Target, a nucleotidyltransferase from Cytophagales: MAYDDPNHNVFEIFKRNAVEYMVVGGFAVSYYGDYRKSKTASGHELDKPDLDFWYNPSYENYYRLLNALQELGRDVTRYRDDPAPSPKKSVFKYEFDDYTLDVLPIIKASLKFWEAYTRRKVIEQNGIEIPFISLDDLIQDKQAMGRQKDLADIENLKRNNPPQVS

Starting antibody Fv, numbered sequentially along each chain: VH: EVKLVESGGDLVKPGGSLKLSCAASGFTFSKYPISWVRQTPDKRLEWVATISSARGKTYYPDSVKGRFTISRDNAKNTLYLQMSSLKSEDTAMYYCARYSYTYGPLLEYWGQGTTVTVSS VL: DIELTQSPSSLTVTAGEKVTMSCKSSQSFDDDGDDDDLITWYQQKPGQPPKLLIYWNSTRASGVPDRFTGSGSGRDFTLTISSVQAEDLAVYYCQNHVKLPFTFGAGTKLELK

A model of the two together, with the target as the first chain:
Amino acid sequence: MAYDDPNHNVFEIFKRNAVEYMVVGGFAVSYYGDYRKSKTASGHELDKPDLDFWYNPSYENYYRLLNALQELGRDVTRYRDDPAPSPKKSVFKYEFDDYTLDVLPIIKASLKFWEAYTRRKVIEQNGIEIPFISLDDLIQDKQAMGRQKDLADIENLKRNNPPQVS
Amino acid sequence: EVKLVESGGDLVKPGGSLKLSCAASGFTFSKYPISWVRQTPDKRLEWVATISSARGKTYYPDSVKGRFTISRDNAKNTLYLQMSSLKSEDTAMYYCARYSYTYGPLLEYWGQGTTVTVSS
Amino acid sequence: DIELTQSPSSLTVTAGEKVTMSCKSSQSFDDDGDDDDLITWYQQKPGQPPKLLIYWNSTRASGVPDRFTGSGSGRDFTLTISSVQAEDLAVYYCQNHVKLPFTFGAGTKLELK
């Protein structure tokens, strides 16, 4: 799995390189919905995950991201050679043996990265920190996508995470 | 220790040609983009050319495009600047400068420079 | 092309004084107008090449004393030296390293009385 070996773990490598990012998309949906049910129901392992990272598209974080991708074994030479990169338009898509990785500068929801980042949920699994988009921001992103599967994801998220009454 | 040593500066007449060299040591030369930056007699700094590390892609401002050619020989750890159609405005101290690998196109290390004078 | 205007062109101060110098860009480096405009400061002592001093507006390069502070946002940037020392005699240049063609300010010359 992408996060079983700390030396090659994508989340540890991104943390080690101080990359500002959050996990979004289907893996975040699984955390808030299916992960809780997995822990109580069966312990079924996930199939090969599709990881979607929303990264801070600042100039500084862009080079931190390149350092992390290089540590993951990807050739980033063409990006380092660009003397005037456009982080806000730079998308990275990679297939690994155990997962796929999409690293995106923008999501569909109309959210500012650093505002969403202050709301992020950092979860520790097996000693490894995983920064997830907040539940509310995830729902906003799924609403903005608006496909039938996204609407189903919203329904499942709301059912599994009812508002607290206090 | 990172070292960059420029050479080849000379007195030349307008319309002339000159080739500058920058000998690099103390780092893996082939992994870094490198630039030429010049300082004119009034102490202004001007970016002149950049060459990428791997694919030899080159970049120039309009003031030198078509007259100057940056190149590199990775086997010799040497950067070059071929100048032609020289003008009095090209009179300057010419530095080679290496990019930061980690922080992007920041000119982290500079040589001592070589002087080009274009005069009748 | 992005022009960088540095002011003042020169400063003469007594050792121990605080100094502040300005760099202003003619336009935003970023088409969207967000806070991604970044400048770099170089220090050039007499008879020496320029030396990287501050990058990403406010990050000190390795070995740069903490009396040097970069700040600013939008199109207005500032280099501050909290207590000038004799070895700080130099010309200070700001640079656009983000948008081609890369451009430098004309420099601010710091002198001691």
């Amino acid at each position: 799995m992408a996060y079983d070996d700390p030396n090659h773990n994508v989340f540890e490598i991104f943390k080690r390189n101080a990359v500002e990012y959050m996990v979004v998309g289907g893996f975040a949906v699984s955390y808030y919905g299916d992960y809780r049910k997995s822990k109580t129901a069966s312990g079924h392992e996930l199939d090969k995950p599709d990881l979607d990272f929303w990264y801070n598209p600042s100039y500084e974080n862009y080079y931190r991201l390149l350092n992390a991708l290089q540590e993951l074994g990807r050739d980033v030479t063409r990006y380092r050679d660009d003397p005037a990169p456009s982080p806000k338009k730079s998308v990275f898509k990679y297939e690994f043996d155990d997962y796929t990785l999409d690293v995106l500068p923008i999501i569909k929801a109309s959210l500012k990265f650093w505002e969403a980042y202050t709301r992020r949920k950092v979860i520790e699994q097996n000693g490894i920190e995983i920064p997830f988009i907040s539940l509310d921001d995830l729902i906003q992103d799924k609403q903005a996508m608006g496909r039938q599967k996204d609407l189903a994801d919203i329904e499942n998220l709301k059912r599994n995470n009812p508002p607290q009454v206090s | 220790e990172v070292k960059l040593v420029e050479s080849g500066g000379d007195l030349v007449k307008p319309g002339g040609s000159l080739k500058l060299s920058c000998a690099a040591s103390g780092f893996t030369f082939s992994k870094y983009p490198i630039s030429w930056v010049r300082q004119t007699p009034d102490k202004r700094l001007e970016w002149v050319a950049t060459i990428s590390s791997a694919r030899g892609k080159t970049y120039y401002p309009d003031s030198v495009k078509g007259r100057f050619t940056i190149s590199r020989d990775n086997a010799k750890n040497t950067l070059y600047l071929q100048m032609s159609s020289l003008k009095s405005e090209d009179t300057a101290m010419y530095y080679c400068a290496r990019y930061s690998y980690t922080y992007g196109p920041l000119l982290e290390y500079w040589g001592q420079g070589t002087t080009v004078t274009v005069s009748s | 092309d992005i022009e960088l205007t540095q002011s003042p062109s020169s400063l003469t101060v007594t050792a121990g004084e605080k100094v502040t110098m300005s760099c202003k860009s003619s336009q935003s480096f970023d088409d969207d107008g967000d806070d991604d405009d970044l400048i770099t400061w170089y220090q050039q002592k007499p008879g020496q090449p320029p030396k990287l001093l501050i990058y990403w507006n406010s990050t000190r390069a390795s070995g740069v004393p903490d009396r040097f502070t970069g700040s600013g946002s939008g199109r207005d940037f500032t280099l501050t030296i909290s207590s000038v020392q004799a070895e700080d005699l130099a010309v200070y240049y700001c640079q656009n390293h983000v948008k081609l063609p890369f451009t430098f300010g004309a420099g601010t010359k710091l002198e001691l009385k």

All structures and effects described here are predicted rather than measured, and may not reflect real binding.

## Variant 1: heavy S52G and Y59M

In CDR-H2, heavy S52 rests against target D81, and heavy Y59 against target P83. Do S52G and Y59M together improve binding to the target?

Prediction: No, they make binding worse. The methionine still meets target P83, but the glycine hardly reaches D81. Losing either the serine side chain or the aromatic ring could be responsible.

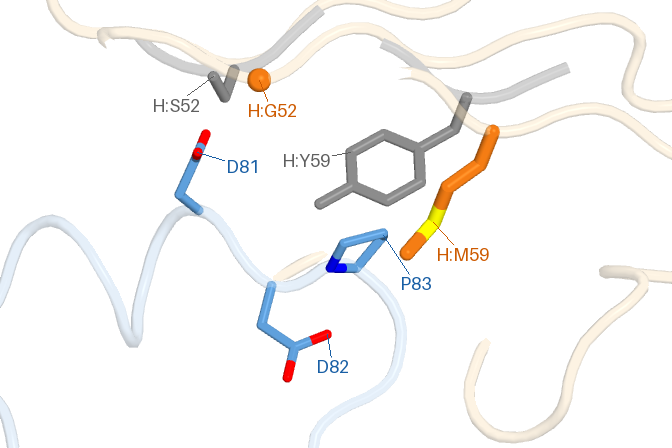
Heavy S52G and Y59M beside target D81, D82 and P83, with old side chains gray, new ones orange and target residues blue. In every panel, a dashed line is a polar contact in that particular model; the text follows the consensus of the predictions, so the two can differ.

## Variant 2: light D32S

Light D32, in CDR-L1, only grazes target K88. What is the expected affinity change for the D32S variant?

Prediction: None to speak of. The serine hydrogen-bonds to target K88, and light D35 gains a salt bridge to the same lysine. This aspartate-rich loop probably has charge to spare.

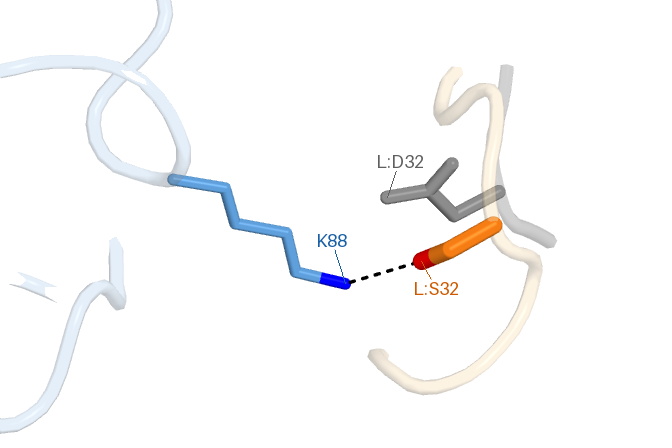
Light D32S beside target K88.

## Variant 3: heavy Y101E and P105V

In CDR-H3, heavy Y101 lies against target R80 and hydrogen-bonds to it through its own backbone, while heavy P105 touches target Y59 and P83. How do Y101E and P105V change affinity?

Prediction: They probably lower it. The glutamate scarcely meets target R80, the valine contacts target P85 instead, and light W56 picks up target Y59. The cost may lie in lost tyrosine packing, lost proline rigidity or both.

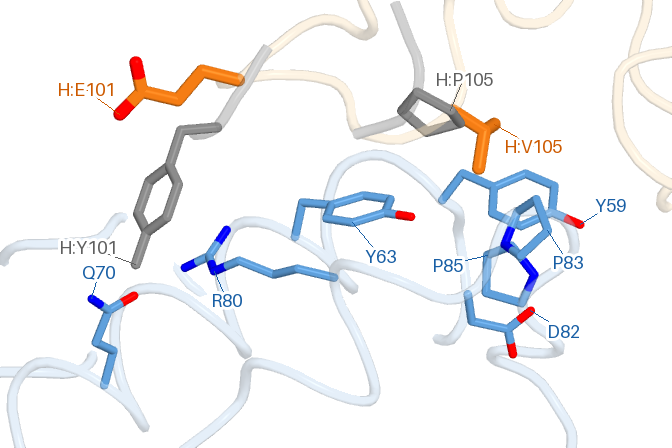
Heavy Y101E and P105V among target Y59, R80, P83 and P85.

## Variant 4: heavy G104L

Heavy G104, in CDR-H3, makes marginal contact with target Y63. What is the net effect on binding when the incumbent takes G104L?

Prediction: A net loss. The leucine packs against target Y63 and light D32 against target K88, but heavy Y101 loses its packing on target R80. Bulk in place of a flexible glycine may distort the loop.

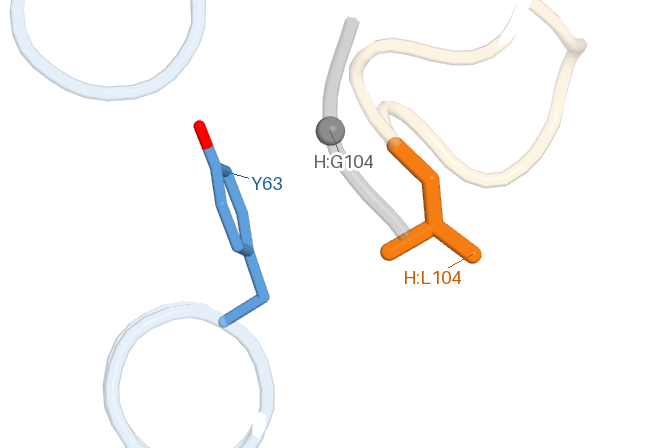
Heavy G104L beside target Y63.

## Variant 5: heavy P33L

Heavy P33, in CDR-H1, sits against target D81. Would the P33L variant bind more weakly or more strongly than the incumbent, still the starting design?

Prediction: More strongly, most likely. Leucine keeps target D81 and also reaches P83, whose nonpolar ring probably suits the longer hydrophobic side chain. This variant becomes the incumbent.

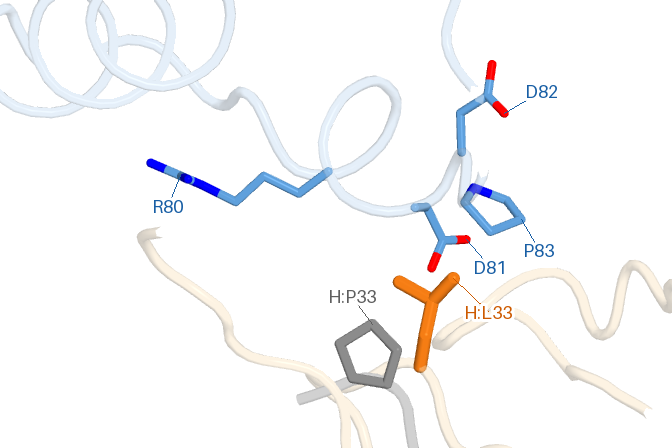
Heavy P33L beside target R80, D81, D82 and P83.

## Variant 6: light V98K

Light V98, in CDR-L3, leans on target Y59. Does the V98K variant bind less or more avidly than the incumbent?

Prediction: About equally avidly. Lysine keeps the contact, its hydrocarbon stem presumably standing in for valine. The incumbent retains light V98.

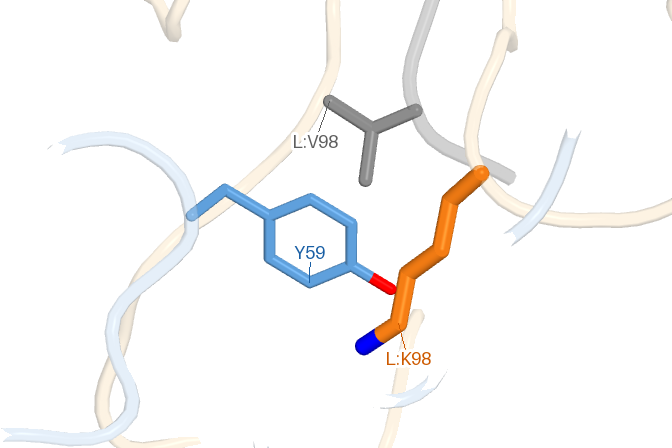
Light V98K beside target Y59.

## Variant 7: heavy L33A

Heavy L33 spans target D81 and P83. Does L33A improve binding to the target?

Prediction: No, it makes binding worse. Alanine only brushes target D81 and misses P83. Heavy S52 trades its hydrogen bond to target D81 for packing, and light F102 loses target A84. As with the original proline, the side chain seems too short to fill this space.

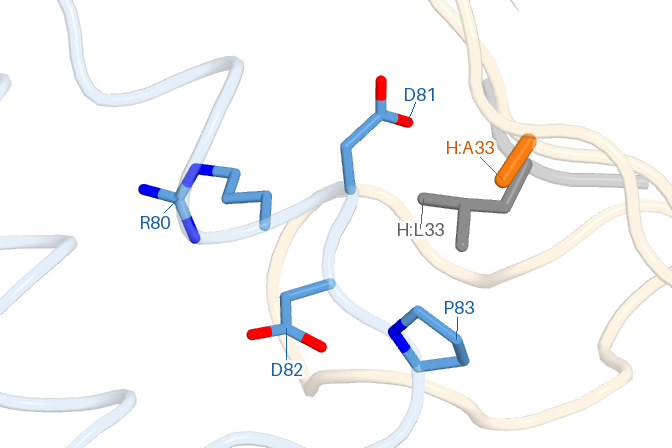
Heavy L33A beside target R80, D81, D82 and P83.

## Variant 8: heavy Y59F and P105Y

Heavy Y59 touches target P83, and heavy P105 now lies against target Y63 and P83. What affinity change is expected from Y59F with P105Y?

Prediction: A decrease. Phenylalanine keeps target P83, while the new tyrosine contacts target Y63, P83 and P85 and hydrogen-bonds to the D82 backbone. Light F102 loses target A84. The added contacts may not repay the loss of proline's constraint, though neither substitution is tested alone.

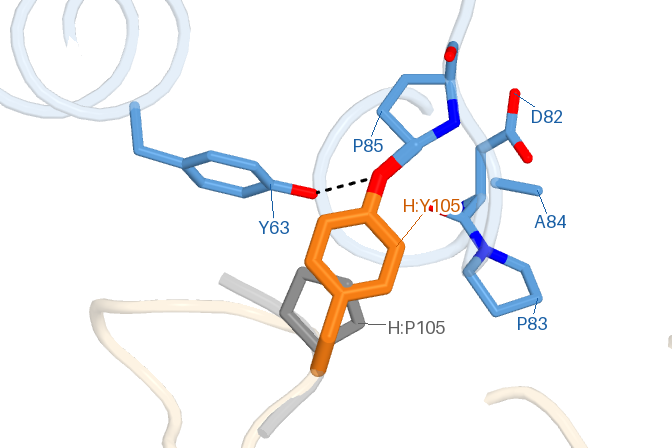
Heavy P105Y among target Y63, D82, P83, A84 and P85.

## Variant 9: light D32E

In the incumbent, light D32 forms a salt bridge with target K88. How does D32E change affinity for the target?

Prediction: It probably leaves it unchanged. The glutamate barely reaches target K88, and heavy S52 shifts from hydrogen bonding to packing on target D81. Nearby light-chain aspartates may make this salt bridge dispensable.

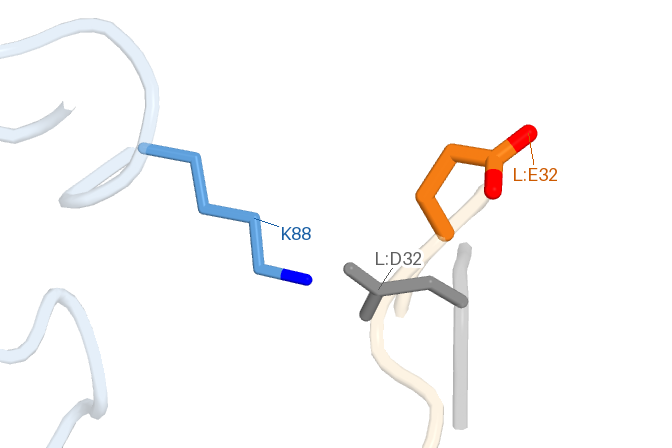
Light D32E beside target K88.

## Variant 10: light D32N

Light D32N removes the charge that pairs with target K88 while keeping a similar shape. What is the net effect on binding?

Prediction: No net effect. Asparagine makes no lasting target contact. With serine and glutamate also tolerated, this position appears to contribute little, and the aspartate stays.

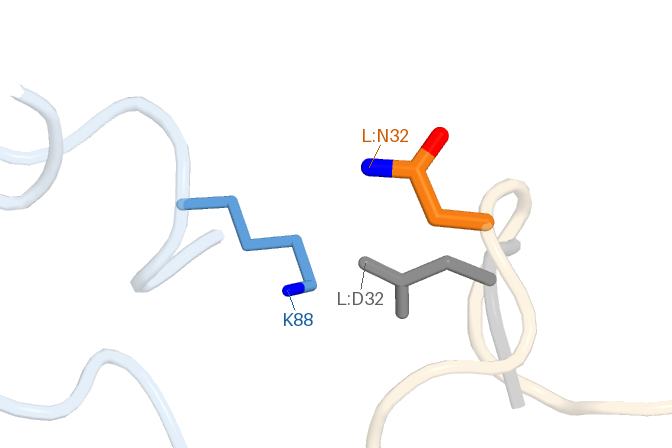
Light D32N beside target K88.

## Variant 11: light F102Y

Light F102, in CDR-L3, covers target P83 and A84. Would the F102Y variant bind more weakly than the incumbent, or more strongly?

Prediction: Probably neither; they are roughly equal. Tyrosine stays against target P83 and hydrogen-bonds to its backbone, but gives up A84. The gain and loss may cancel.

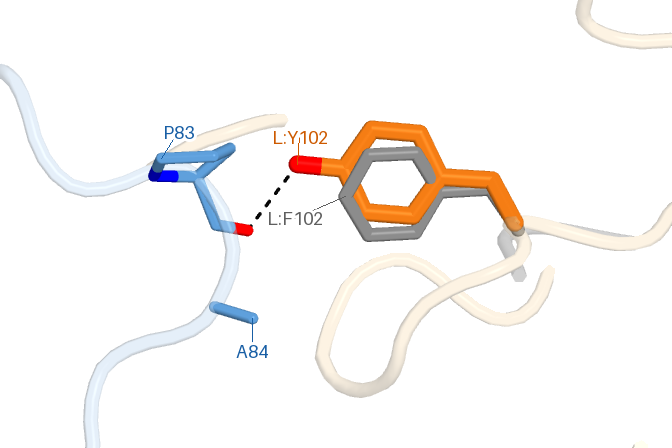
Light F102Y beside target P83 and A84.

## Variant 12: light F102K

Light F102K replaces that same ring on target P83 and A84 with a flexible, charged side chain. Does this variant bind less or more avidly than the incumbent?

Prediction: More avidly. Lysine hydrogen-bonds to the target P83 backbone, while light D37 gains packing on target Y59 and hydrogen bonds to the backbone of Y59 and E60. Tyrosine also bonds to target P83, so the advantage may come from a charged donor or from the resettled CDR-L1. F102K is carried forward.

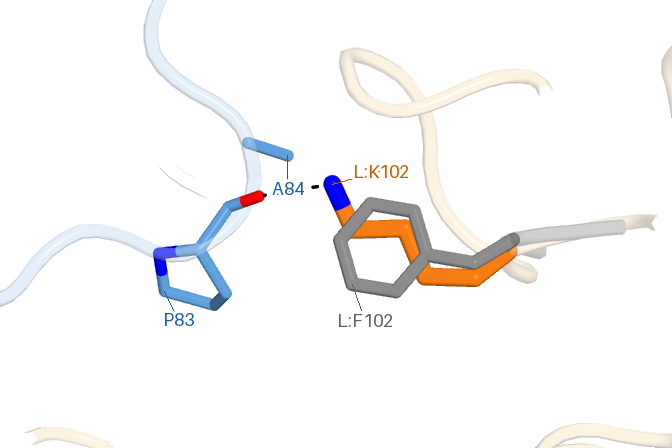
Light F102K beside target P83 and A84.

## Variant 13: heavy T50Y

Heavy T50, in CDR-H2, just brushes target P83. Does T50Y improve binding to the target?

Prediction: No, it makes binding worse. The tyrosine meets target P83 and hydrogen-bonds to the D81 backbone, and other contacts appear elsewhere. However, heavy L33 loses target P83 and light D37 loses target Y59. The large ring probably crowds a space the leucine already fills.

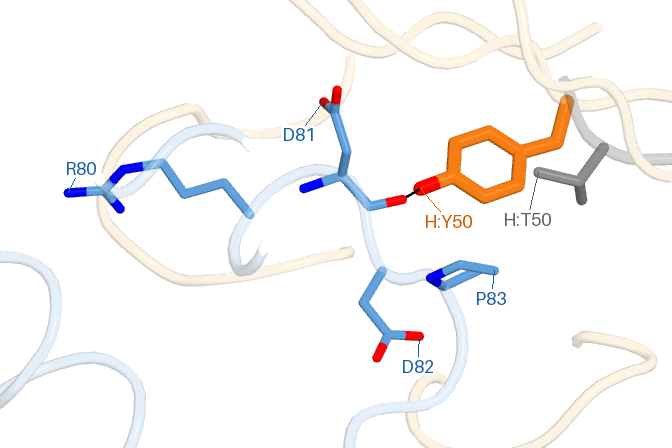
Heavy T50Y beside target R80, D81, D82 and P83.

## Variant 14: heavy S52H and T102N

Heavy S52 hydrogen-bonds to target D81, while heavy T102, in CDR-H3, skims target Y63, N67 and R80. What affinity change is expected from S52H with T102N?

Prediction: None to speak of. Histidine packs against target D81 and bonds to its backbone, and asparagine remains peripheral. Heavy Y101 gains a hydrogen bond to target R80, and light L100 and K102 gain packing on target P83, but heavy A54 loses its backbone bond to target D81. The exchange looks even, and neither substitution is kept.

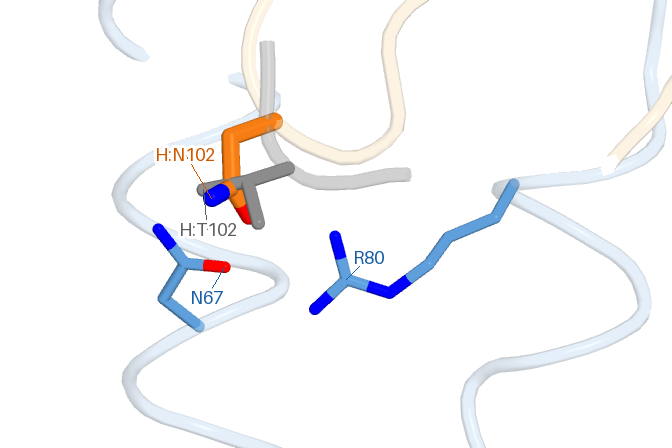
Heavy T102N beside target N67 and R80.

## Variant 15: light D34E

Light D34, in CDR-L1, has no consistent target contact in the incumbent. How does D34E change affinity?

Prediction: It probably leaves it unchanged. The longer side chain forms a salt bridge with target K112, but the pairing may barely repay the cost of shedding water and fixing two flexible side chains. The incumbent stands.

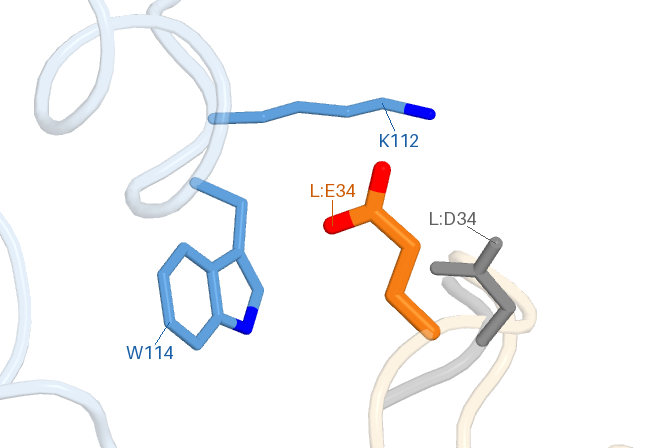
Light D34E beside target K112 and W114.

## Variant 16: light D34E and H97P

Light D34 lacks a steady partner, and light H97, in CDR-L3, only grazes target P83. What is the net effect on binding when the incumbent takes both D34E and H97P?

Prediction: A net gain. The glutamate again pairs with target K112, while the proline hardly touches target P83. Heavy Y101 gains a hydrogen bond to target Q70, heavy S52 packs against target D81, and light D31 pairs with target K89, though light D37 loses some contacts. Since D34E alone is neutral, H97P seems to make the difference, alone or jointly, perhaps by shaping its loop. Both are carried forward.

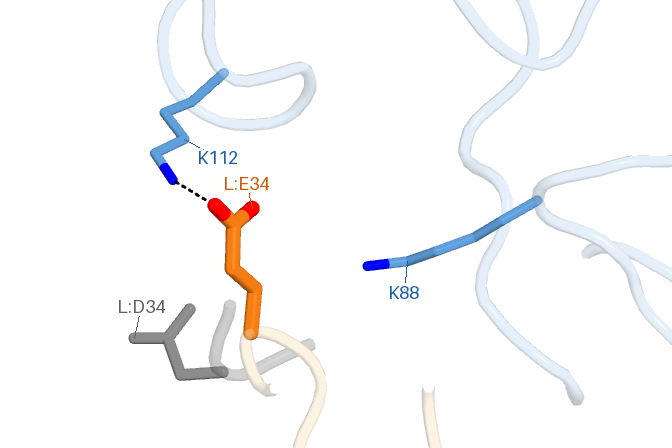
Light D34E beside target K88 and K112, with the old binder laid onto the new pose.

## Variant 17: light L38V

Light L38, in CDR-L1, rests on target Y59. Would the L38V variant bind more weakly than the incumbent, or more strongly?

Prediction: More strongly, most likely. Valine keeps target Y59. Light D36 takes over from D35 in pairing with target K88, and light D31 loses target K89. The smaller side chain may let the loop settle better, but the contacts do not clearly explain the gain. L38V is kept.

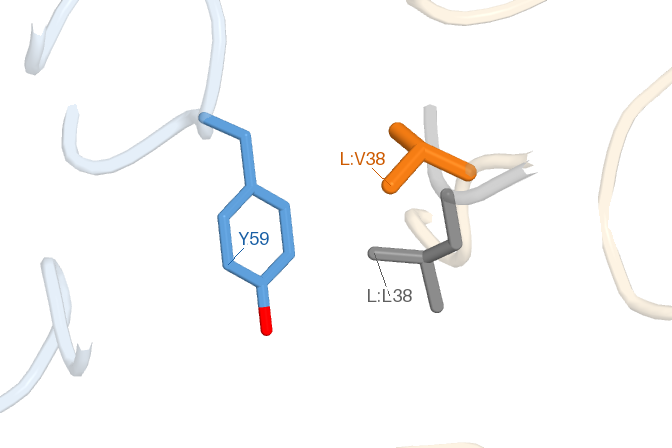
Light L38V beside target Y59.

## What the predictions favor

The best design combines heavy P33L with light D34E, L38V, H97P and F102K. It is predicted to bind far better than the starting design, with a confidently modelled interface.

Its sequence: VH: EVKLVESGGDLVKPGGSLKLSCAASGFTFSKYLISWVRQTPDKRLEWVATISSARGKTYYPDSVKGRFTISRDNAKNTLYLQMSSLKSEDTAMYYCARYSYTYGPLLEYWGQGTTVTVSS VL: DIELTQSPSSLTVTAGEKVTMSCKSSQSFDDDGEDDDVITWYQQKPGQPPKLLIYWNSTRASGVPDRFTGSGSGRDFTLTISSVQAEDLAVYYCQNPVKLPKTFGAGTKLELK

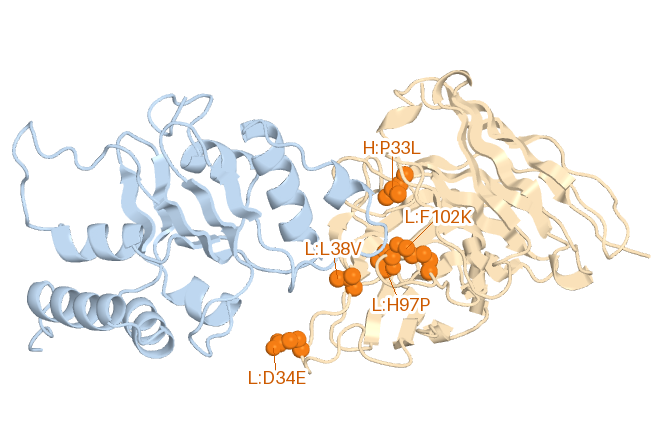
The final complex, with the target pale blue, the binder pale orange and side chains that differ from the start as orange spheres.

The predictions favor a close fit around the target stretch from R80 to P85. Leucine at heavy 33 spans target D81 and P83, heavy S53 and A54 hydrogen-bond to D81, and lysine at light 102 bonds to the target P83 backbone. Heavy Y59, Y101 and P105 and light L100 complete the packing, although their individual worth is untested.

Target Y59 takes nonpolar contacts from light V38, W56 and V98, with valine preferred to leucine at light 38. Proline at light 97, alongside light E34, appears to help indirectly. An acidic CDR-L1 complements target K88, yet single salt bridges from light 32 or 34 make little predicted difference.

The predictions argue against a short side chain at heavy 33, added bulk at heavy 50 or 104, and the paired substitutions that remove heavy Y59, Y101 or P105. Near target R80 to P83, a larger side chain is best avoided if it displaces packing already in place.